Mutating a nanobody against ribosomal protein uL22

The target was large ribosomal subunit protein uL22 from an unclassified member of the Elusimicrobiota.

Target sequence: MQALAKEKFIRFAPRKVNQVLSLVRKKSVPEALSLLRFVPKSCTTMVGKTIKSAAANAGDLKGENPNLKISQAWVGVGPVLKRMRAHAMGRGSQYKRKTCHLTVVVSDGRN

Starting nanobody, numbered sequentially along the chain: DVQLVESGGGLVQAGGSLRVSCAASGRTFSIIAMGWFRQAPGKEREFVAAIYLGTGTTYYADSVKGRFTISRDSAKNTVYLQMNSLKPEDTAVYYCAAQDLSRDSNILRPEDYAYWGQGTQVTVSS

Here is the predicted structure of the unmutated complex.
Amino acid sequence: MQALAKEKFIRFAPRKVNQVLSLVRKKSVPEALSLLRFVPKSCTTMVGKTIKSAAANAGDLKGENPNLKISQAWVGVGPVLKRMRAHAMGRGSQYKRKTCHLTVVVSDGRN
Amino acid sequence: DVQLVESGGGLVQAGGSLRVSCAASGRTFSIIAMGWFRQAPGKEREFVAAIYLGTGTTYYADSVKGRFTISRDSAKNTVYLQMNSLKPEDTAVYYCAAQDLSRDSNILRPEDYAYWGQGTQVTVSS
Repeated sequence: MQALAKEKFIRFAPRKVNQVLSLVRKKSVPEALSLLRFVPKSCTTMVGKTIKSAAANAGDLKGENPNLKISQAWVGVGPVLKRMRAHAMGRGSQYKRKTCHLTVVVSDGRN
Repeated sequence: DVQLVESGGGLVQAGGSLRVSCAASGRTFSIIAMGWFRQAPGKEREFVAAIYLGTGTTYYADSVKGRFTISRDSAKNTVYLQMNSLKPEDTAVYYCAAQDLSRDSNILRPEDYAYWGQGTQVTVSS
């Protein structure tokens, strides 16, 4: 059994998301979800949601099957969003928000 | 670097209840799951119950489901096994075990547990 989930246009930098992915690759789904509860990064909720979605697509609706593993996980670079922030007495300042696309693949190692 | 200490074992009559506990100490920040296994004389060690510490997700062997409850103390690395409706077949040494972060972990498999306690005897008389 193999299934995947994707989340596109995520408002996190690819590097930050990939740091979290390195912690969960090759882990079982329930182990990864438990591990993420100890990771104090803002993108962990989105990574956990994507893992649960991949598990649900494999028939594991609660993400509790210990035989289902994260076989692949990667980020792709998304568009860079430019934003303006207003100042009270002057022109706004510009800042950039990087985005990414996340893919998670789960497998139980069976046909 | 992780030490597990079981307590609460003893003798109880069939139909009775007993609560065993396991406290983890030492370098506990890497512990992701804790569980209970048991071994009766002349038999192989068997899975009883386990819990993921981050999510609270629990697992039970079919032979104890509905009778045993695993729980954790939210403030400590301590797990409890509440054993109700005990049967003579539940007589065994009960071992606490813990998983640290490792490759290819499965919460149901004893070989995937890195740390083990000394065991506590539970005896159920008929």

Every structure and outcome here came from comparing computed models, and nothing was measured.

The first candidate changed the binder's isoleucine 32 to proline, tyrosine 52 to methionine and serine 105 to alanine. Here the mutations sharply lowered predicted binding. Ile32 had rested against the target's Glu31, Ser34, Leu35 and Phe38, and Tyr52 against Pro30, Glu31 and Ser34, while Ser105 only grazed the surface. The variant could not be placed reliably, and no single mutation could be blamed.

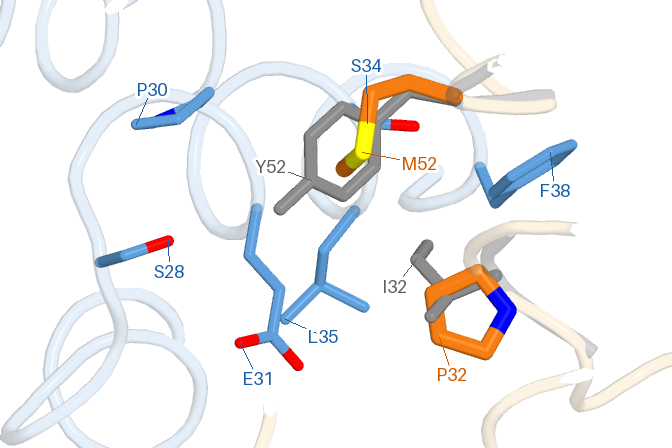
Tyrosine 52 to methionine and isoleucine 32 to proline, overlaid on the earlier pose near target Glu31 and Ser34, with old side chains gray, new ones orange and target residues blue. The close-ups each come from a single predicted structure, whose polar contacts are dashed; some don't hold up in repeat predictions, and the text doesn't count them.

Carrying threonine 55 to isoleucine, the next candidate was predicted to bind far more weakly than the running best, still the starting design. Thr55 had lain against the target's Leu33 and Ser34. Isoleucine trades a hydroxyl for more hydrocarbon, which may have suited this spot poorly, but no dependable complex emerged to show how.

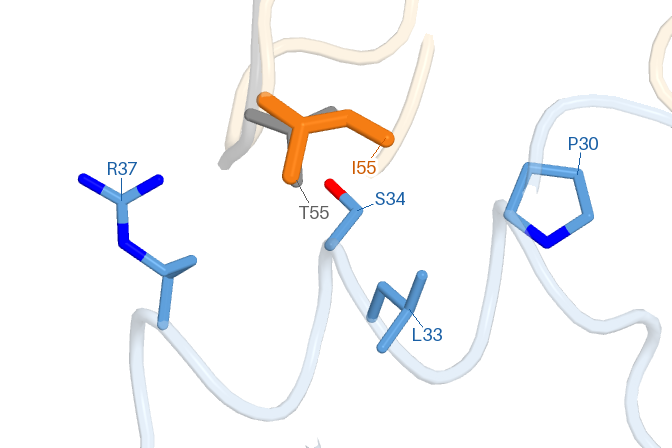
Threonine 55 to isoleucine beside target Leu33 and Ser34.

For the aspartate 100 to serine variant, the modelled interface bound better, and it became the running best. Neither residue kept up contact with the target, so direct contacts did not explain the gain. Removing a charge may have altered how the binder's CDR3 loop sat.

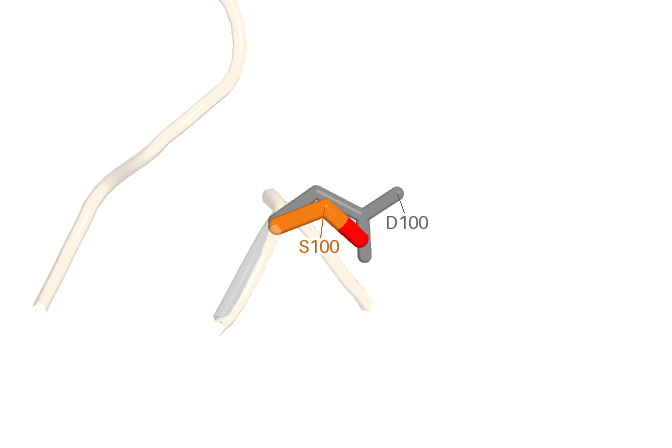
Aspartate 100 to serine, with no target residue close enough to draw.

With isoleucine 32 to asparagine added, the binder's hold was predicted to loosen greatly. Ile32 had covered the target's Ser34, Leu35 and Phe38, and the variant found no convincing position. In this background, a polar amide apparently could not replace that packing.

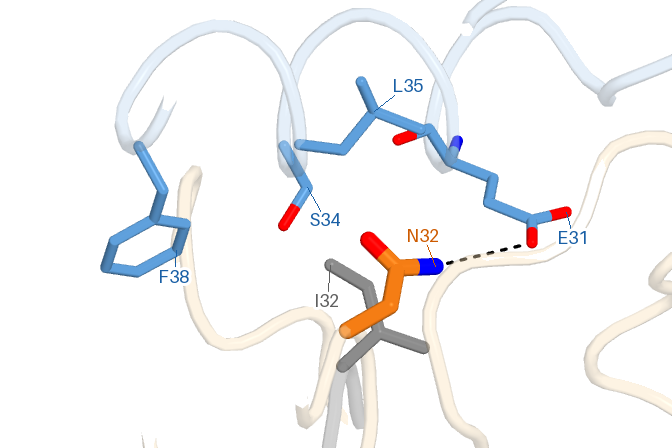
Isoleucine 32 to asparagine near target Ser34, Leu35 and Phe38.

Predicted affinity for the glycine 54 to tryptophan variant went down steeply. The backbone of Gly54 had hydrogen bonded to the target's Ser34. Such a close approach probably left little room for a large ring, and the model gave no trustworthy placement.

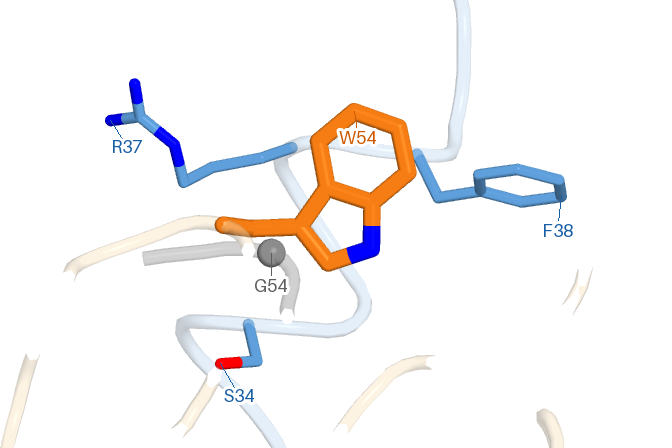
Glycine 54 to tryptophan near target Ser34, Arg37 and Phe38.

As a result of isoleucine 32 to asparagine, threonine 55 to isoleucine and leucine 108 to tyrosine, much predicted affinity was lost. The first two positions had met the target helix around Ser34, and Leu108 had touched the target's Pro66. The new contacts were uncertain, and with two mutations already costly alone, this said little about Tyr108.

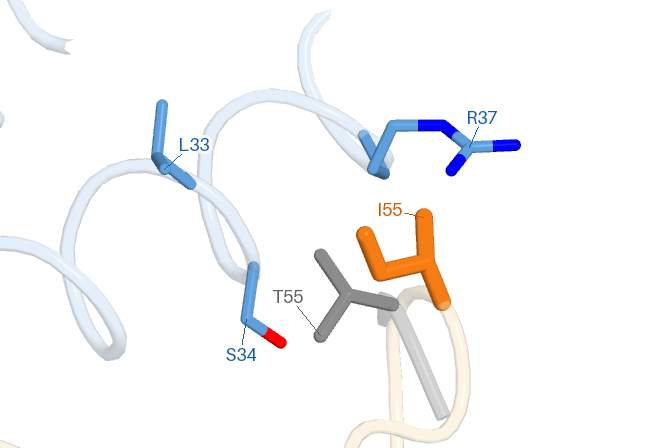
Threonine 55 to isoleucine, overlaid on the earlier pose near target Leu33, Ser34 and Arg37.

Threonine 55 to isoleucine then returned alone, now on the Ser100 design. Here it lowered predicted binding greatly. Ile55 kept the contacts with the target's Leu33 and Ser34 and reached Pro30, while the binder's Gly54 gained a backbone hydrogen bond to Arg37. These added contacts did not explain the loss.

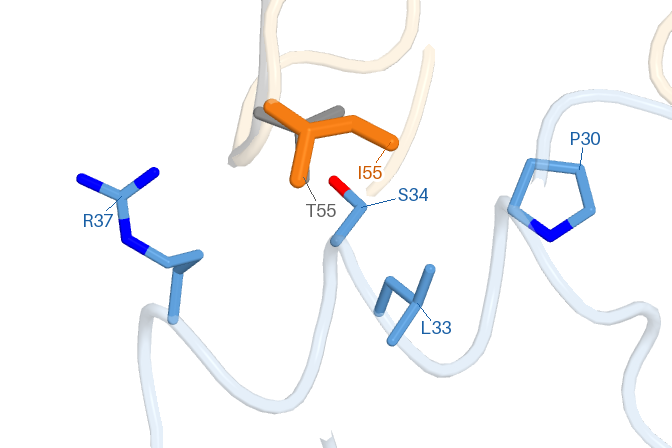
Threonine 55 to isoleucine among target Pro30, Leu33, Ser34 and Arg37.

Carrying isoleucine 32 to asparagine, threonine 55 to isoleucine and aspartate 104 to arginine, the binder was expected to be far weaker than the running best. Asp104, originally in a salt bridge with the target's Lys69, only brushed Lys26 and Lys69 in the running best. With two helix contacts also changed and no reliable complex, the arginine's effect could not be separated.

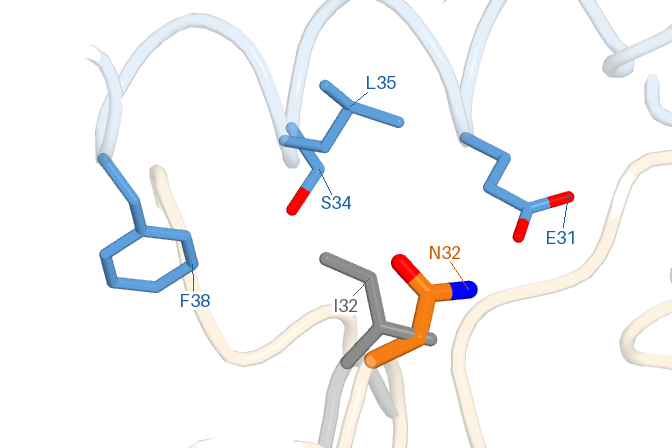
Isoleucine 32 to asparagine, overlaid on the earlier pose near target Ser34, Leu35 and Phe38.

For the tyrosine 52 to phenylalanine variant, the modelled interface bound far worse and had no clear geometry. Tyr52 had pressed against the target's Pro30, Glu31 and Ser34. Phenylalanine lacks only the hydroxyl, suggesting that this group mattered, although no hydrogen bond from it was seen.

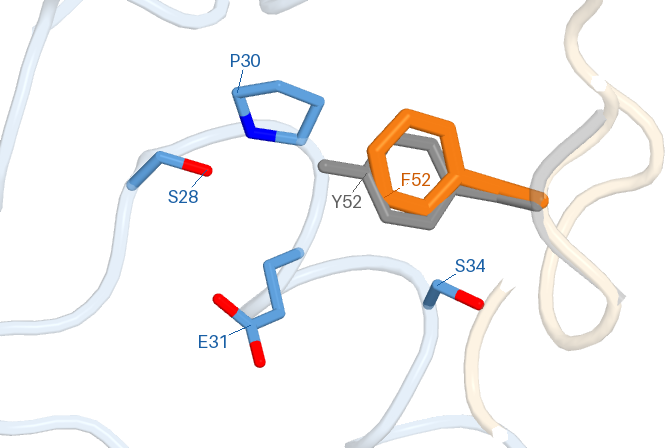
Tyrosine 52 to phenylalanine, overlaid on the earlier pose near target Pro30, Glu31 and Ser34.

With tyrosine 52 to aspartate instead, the predicted hold also loosened greatly, again without a dependable placement. Aspartate removed the ring and would have put a negative charge near the target's Glu31. Both substitutions were consistent with a site that favored the whole tyrosine.

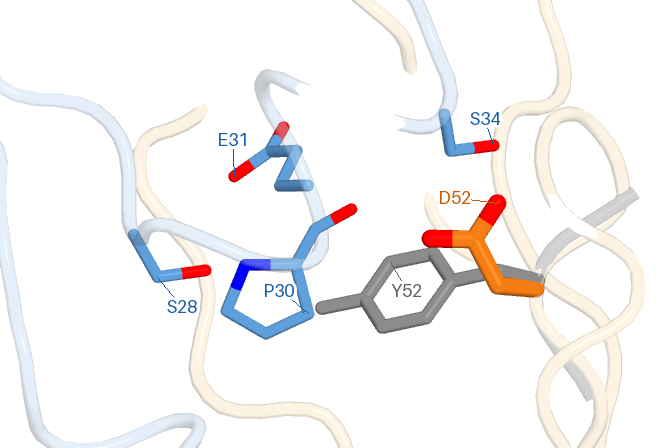
Tyrosine 52 to aspartate, overlaid on the earlier pose near target Pro30, Glu31 and Ser34.

Predicted affinity for the variant combining isoleucine 32 to asparagine, aspartate 104 to arginine and leucine 108 to tyrosine went up, and all three joined Ser100 in the running best. Where Ile32 had only packed, Asn32 hydrogen bonded to the target's Ser34 and to the backbone of Glu31 and Leu35, a role suited to an amide that can both donate and accept. It gave up Phe38, which the binder's Leu101 now touched. Arg104 lay against the target's Lys26 and Lys27, and Tyr108 kept the contact with Pro66.

Elsewhere, the binder's Gly54 gained a backbone hydrogen bond to Arg37, its Arg103 took over from Ser102 in bonding to Lys27, and its Asn106 lost a bond to Asn67. Since Asn32 had been costly alone, the gain seemed to depend on the combination, and no one mutation could take the credit.

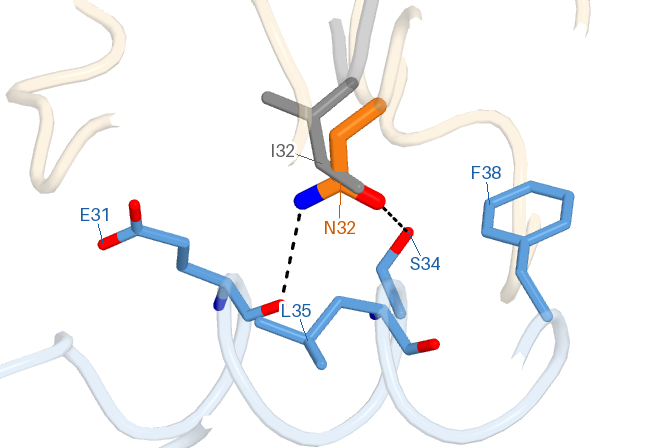
Isoleucine 32 to asparagine among target Glu31, Ser34, Leu35 and Phe38.

As a result of phenylalanine 29 to serine, a great deal of predicted affinity was lost, along with any reliable placement. Phe29 had no lasting contact with the target. Its ring may instead have supported the binder's CDR1 loop, which carries Asn32.

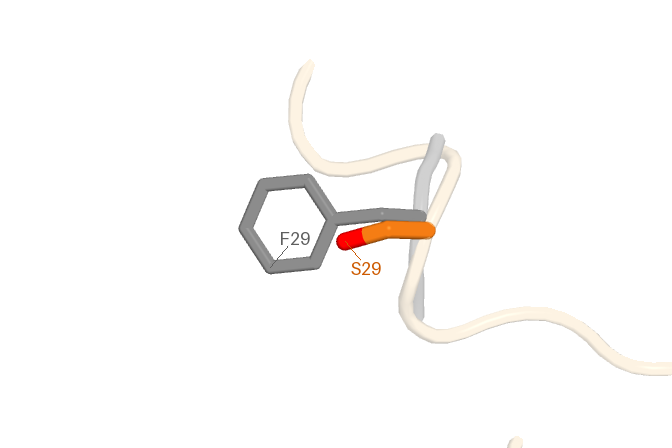
Phenylalanine 29 to serine, overlaid on the earlier pose with no target residue close enough to draw.

Threonine 55 to isoleucine was next tried on the updated running best. Here it again lowered predicted binding sharply. Ile55 added the target's Pro30 to Leu33 and Ser34, but the binder's Leu101 left Phe38 and its Arg104 left Lys27. A penalty in three backgrounds suggested a preference for the smaller, more polar threonine.

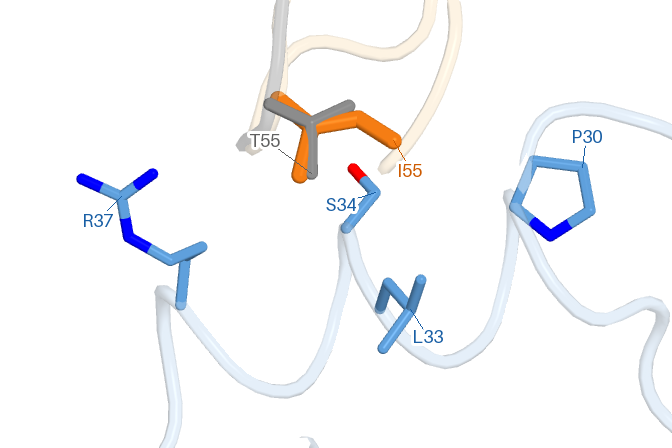
Threonine 55 to isoleucine near target Pro30, Leu33 and Ser34.

Carrying arginine 104 to alanine, the binder was predicted to be stronger than the running best, and replaced it. Ala104 still touched the target's Lys27 but no longer Lys26, and the binder's Arg103 lost its backbone bond to Lys27. Removing a positive charge beside two lysines plausibly outweighed the lost contacts.

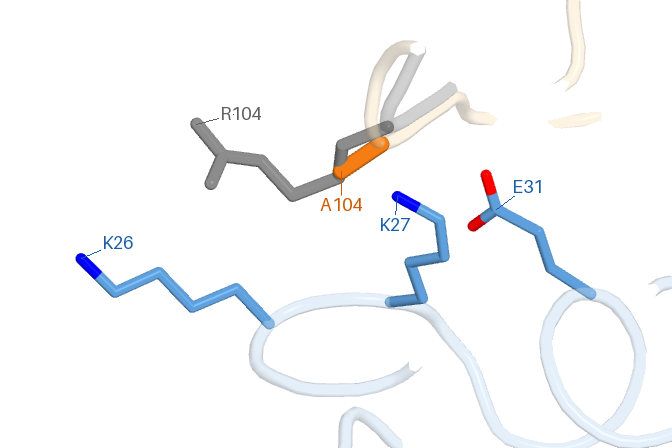
Arginine 104 to alanine beside target Lys26, Lys27 and Glu31.

For the glycine 54 to tryptophan variant of this design, the modelled interface bound far worse, with no credible arrangement. The Gly54 backbone had been bonding to both Ser34 and Arg37 of the target, and added bulk probably obstructed that approach again.

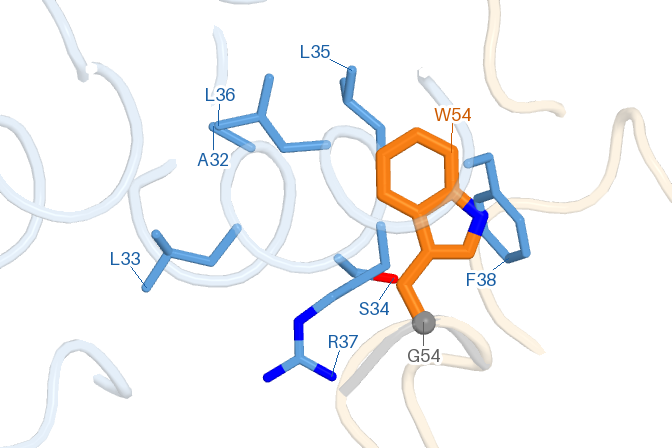
Glycine 54 to tryptophan, overlaid on the earlier pose near target Ser34, Arg37 and Phe38.

With asparagine 32 to histidine present, the predicted hold loosened greatly. His32 touched and hydrogen bonded to the target's Glu31, but lost asparagine's bonds to Ser34 and the helix backbone. The binder's Ser105 gained a bond to Glu31, while its Tyr59, Leu101 and Ala104 lost packing against Glu64, Phe38 and Lys27, respectively. The larger ring may have shifted the whole binder.

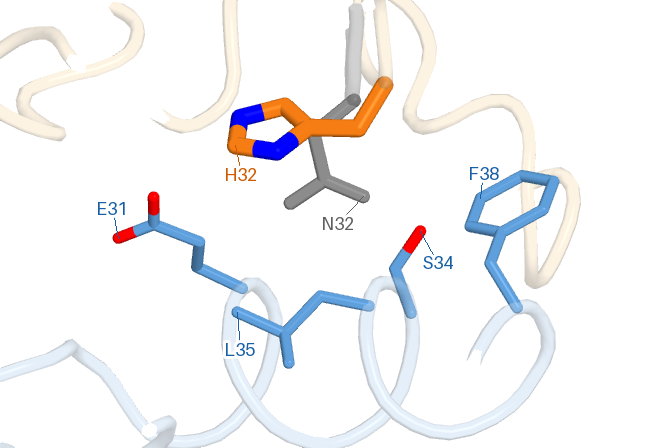
Asparagine 32 to histidine near target Glu31, Ser34 and Leu35.

As a result of leucine 53 to histidine, tyrosine 59 to phenylalanine and serine 105 to arginine, much predicted affinity was lost. Leu53 had skimmed the target's Ser34 and Phe38, and Ser105 had made a backbone hydrogen bond to Glu31. Tyr59 had rested on Pro30, Glu64 and Pro66 and bonded to the Glu64 backbone, presumably through the hydroxyl that phenylalanine lacks. No reliable complex emerged, and the three effects could not be separated.

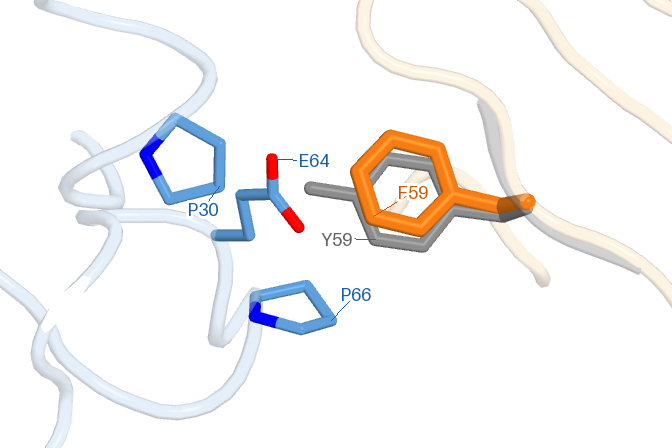
Tyrosine 59 to phenylalanine, overlaid on the earlier pose near target Pro30, Glu64 and Pro66.

The best design overall carried Asn32, Ser100, Ala104 and Tyr108. It had a confidently modelled interface and was predicted to bind far better than the start.

Final sequence: DVQLVESGGGLVQAGGSLRVSCAASGRTFSINAMGWFRQAPGKEREFVAAIYLGTGTTYYADSVKGRFTISRDSAKNTVYLQMNSLKPEDTAVYYCAAQSLSRASNIYRPEDYAYWGQGTQVTVSS

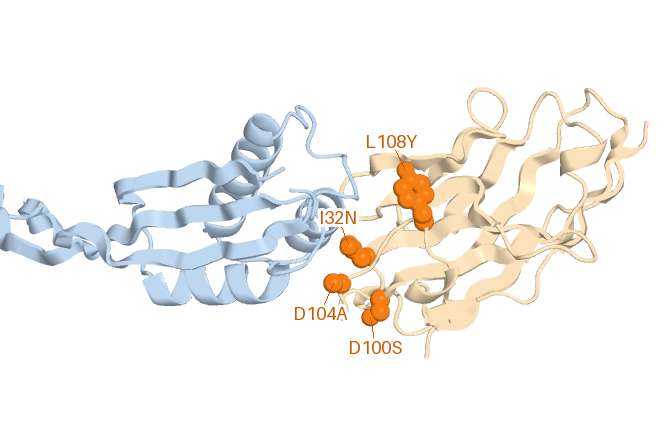
The final complex, with the target pale blue, the binder pale orange and side chains that differ from the start as orange spheres.

Against this target, the predictions favored a close fit to the helix running through Pro30 to Phe38. The binder met it with a complete tyrosine at 52, glycine at 54 for backbone hydrogen bonds, a small polar threonine at 55 and a hydrophobic leucine at 101. A hydrogen-bonding asparagine at 32 was favored only alongside the changes at 104 and 108. Beside the helix, the binder's Thr57, Tyr59, Ile107 and Tyr108 covered the target loop at Glu64 and Pro66, and small uncharged residues did best at binder positions 100 and 104. The predictions argued against bulk at 54, isoleucine at 55, histidine at 32, and losing either the Tyr52 hydroxyl or the Phe29 ring.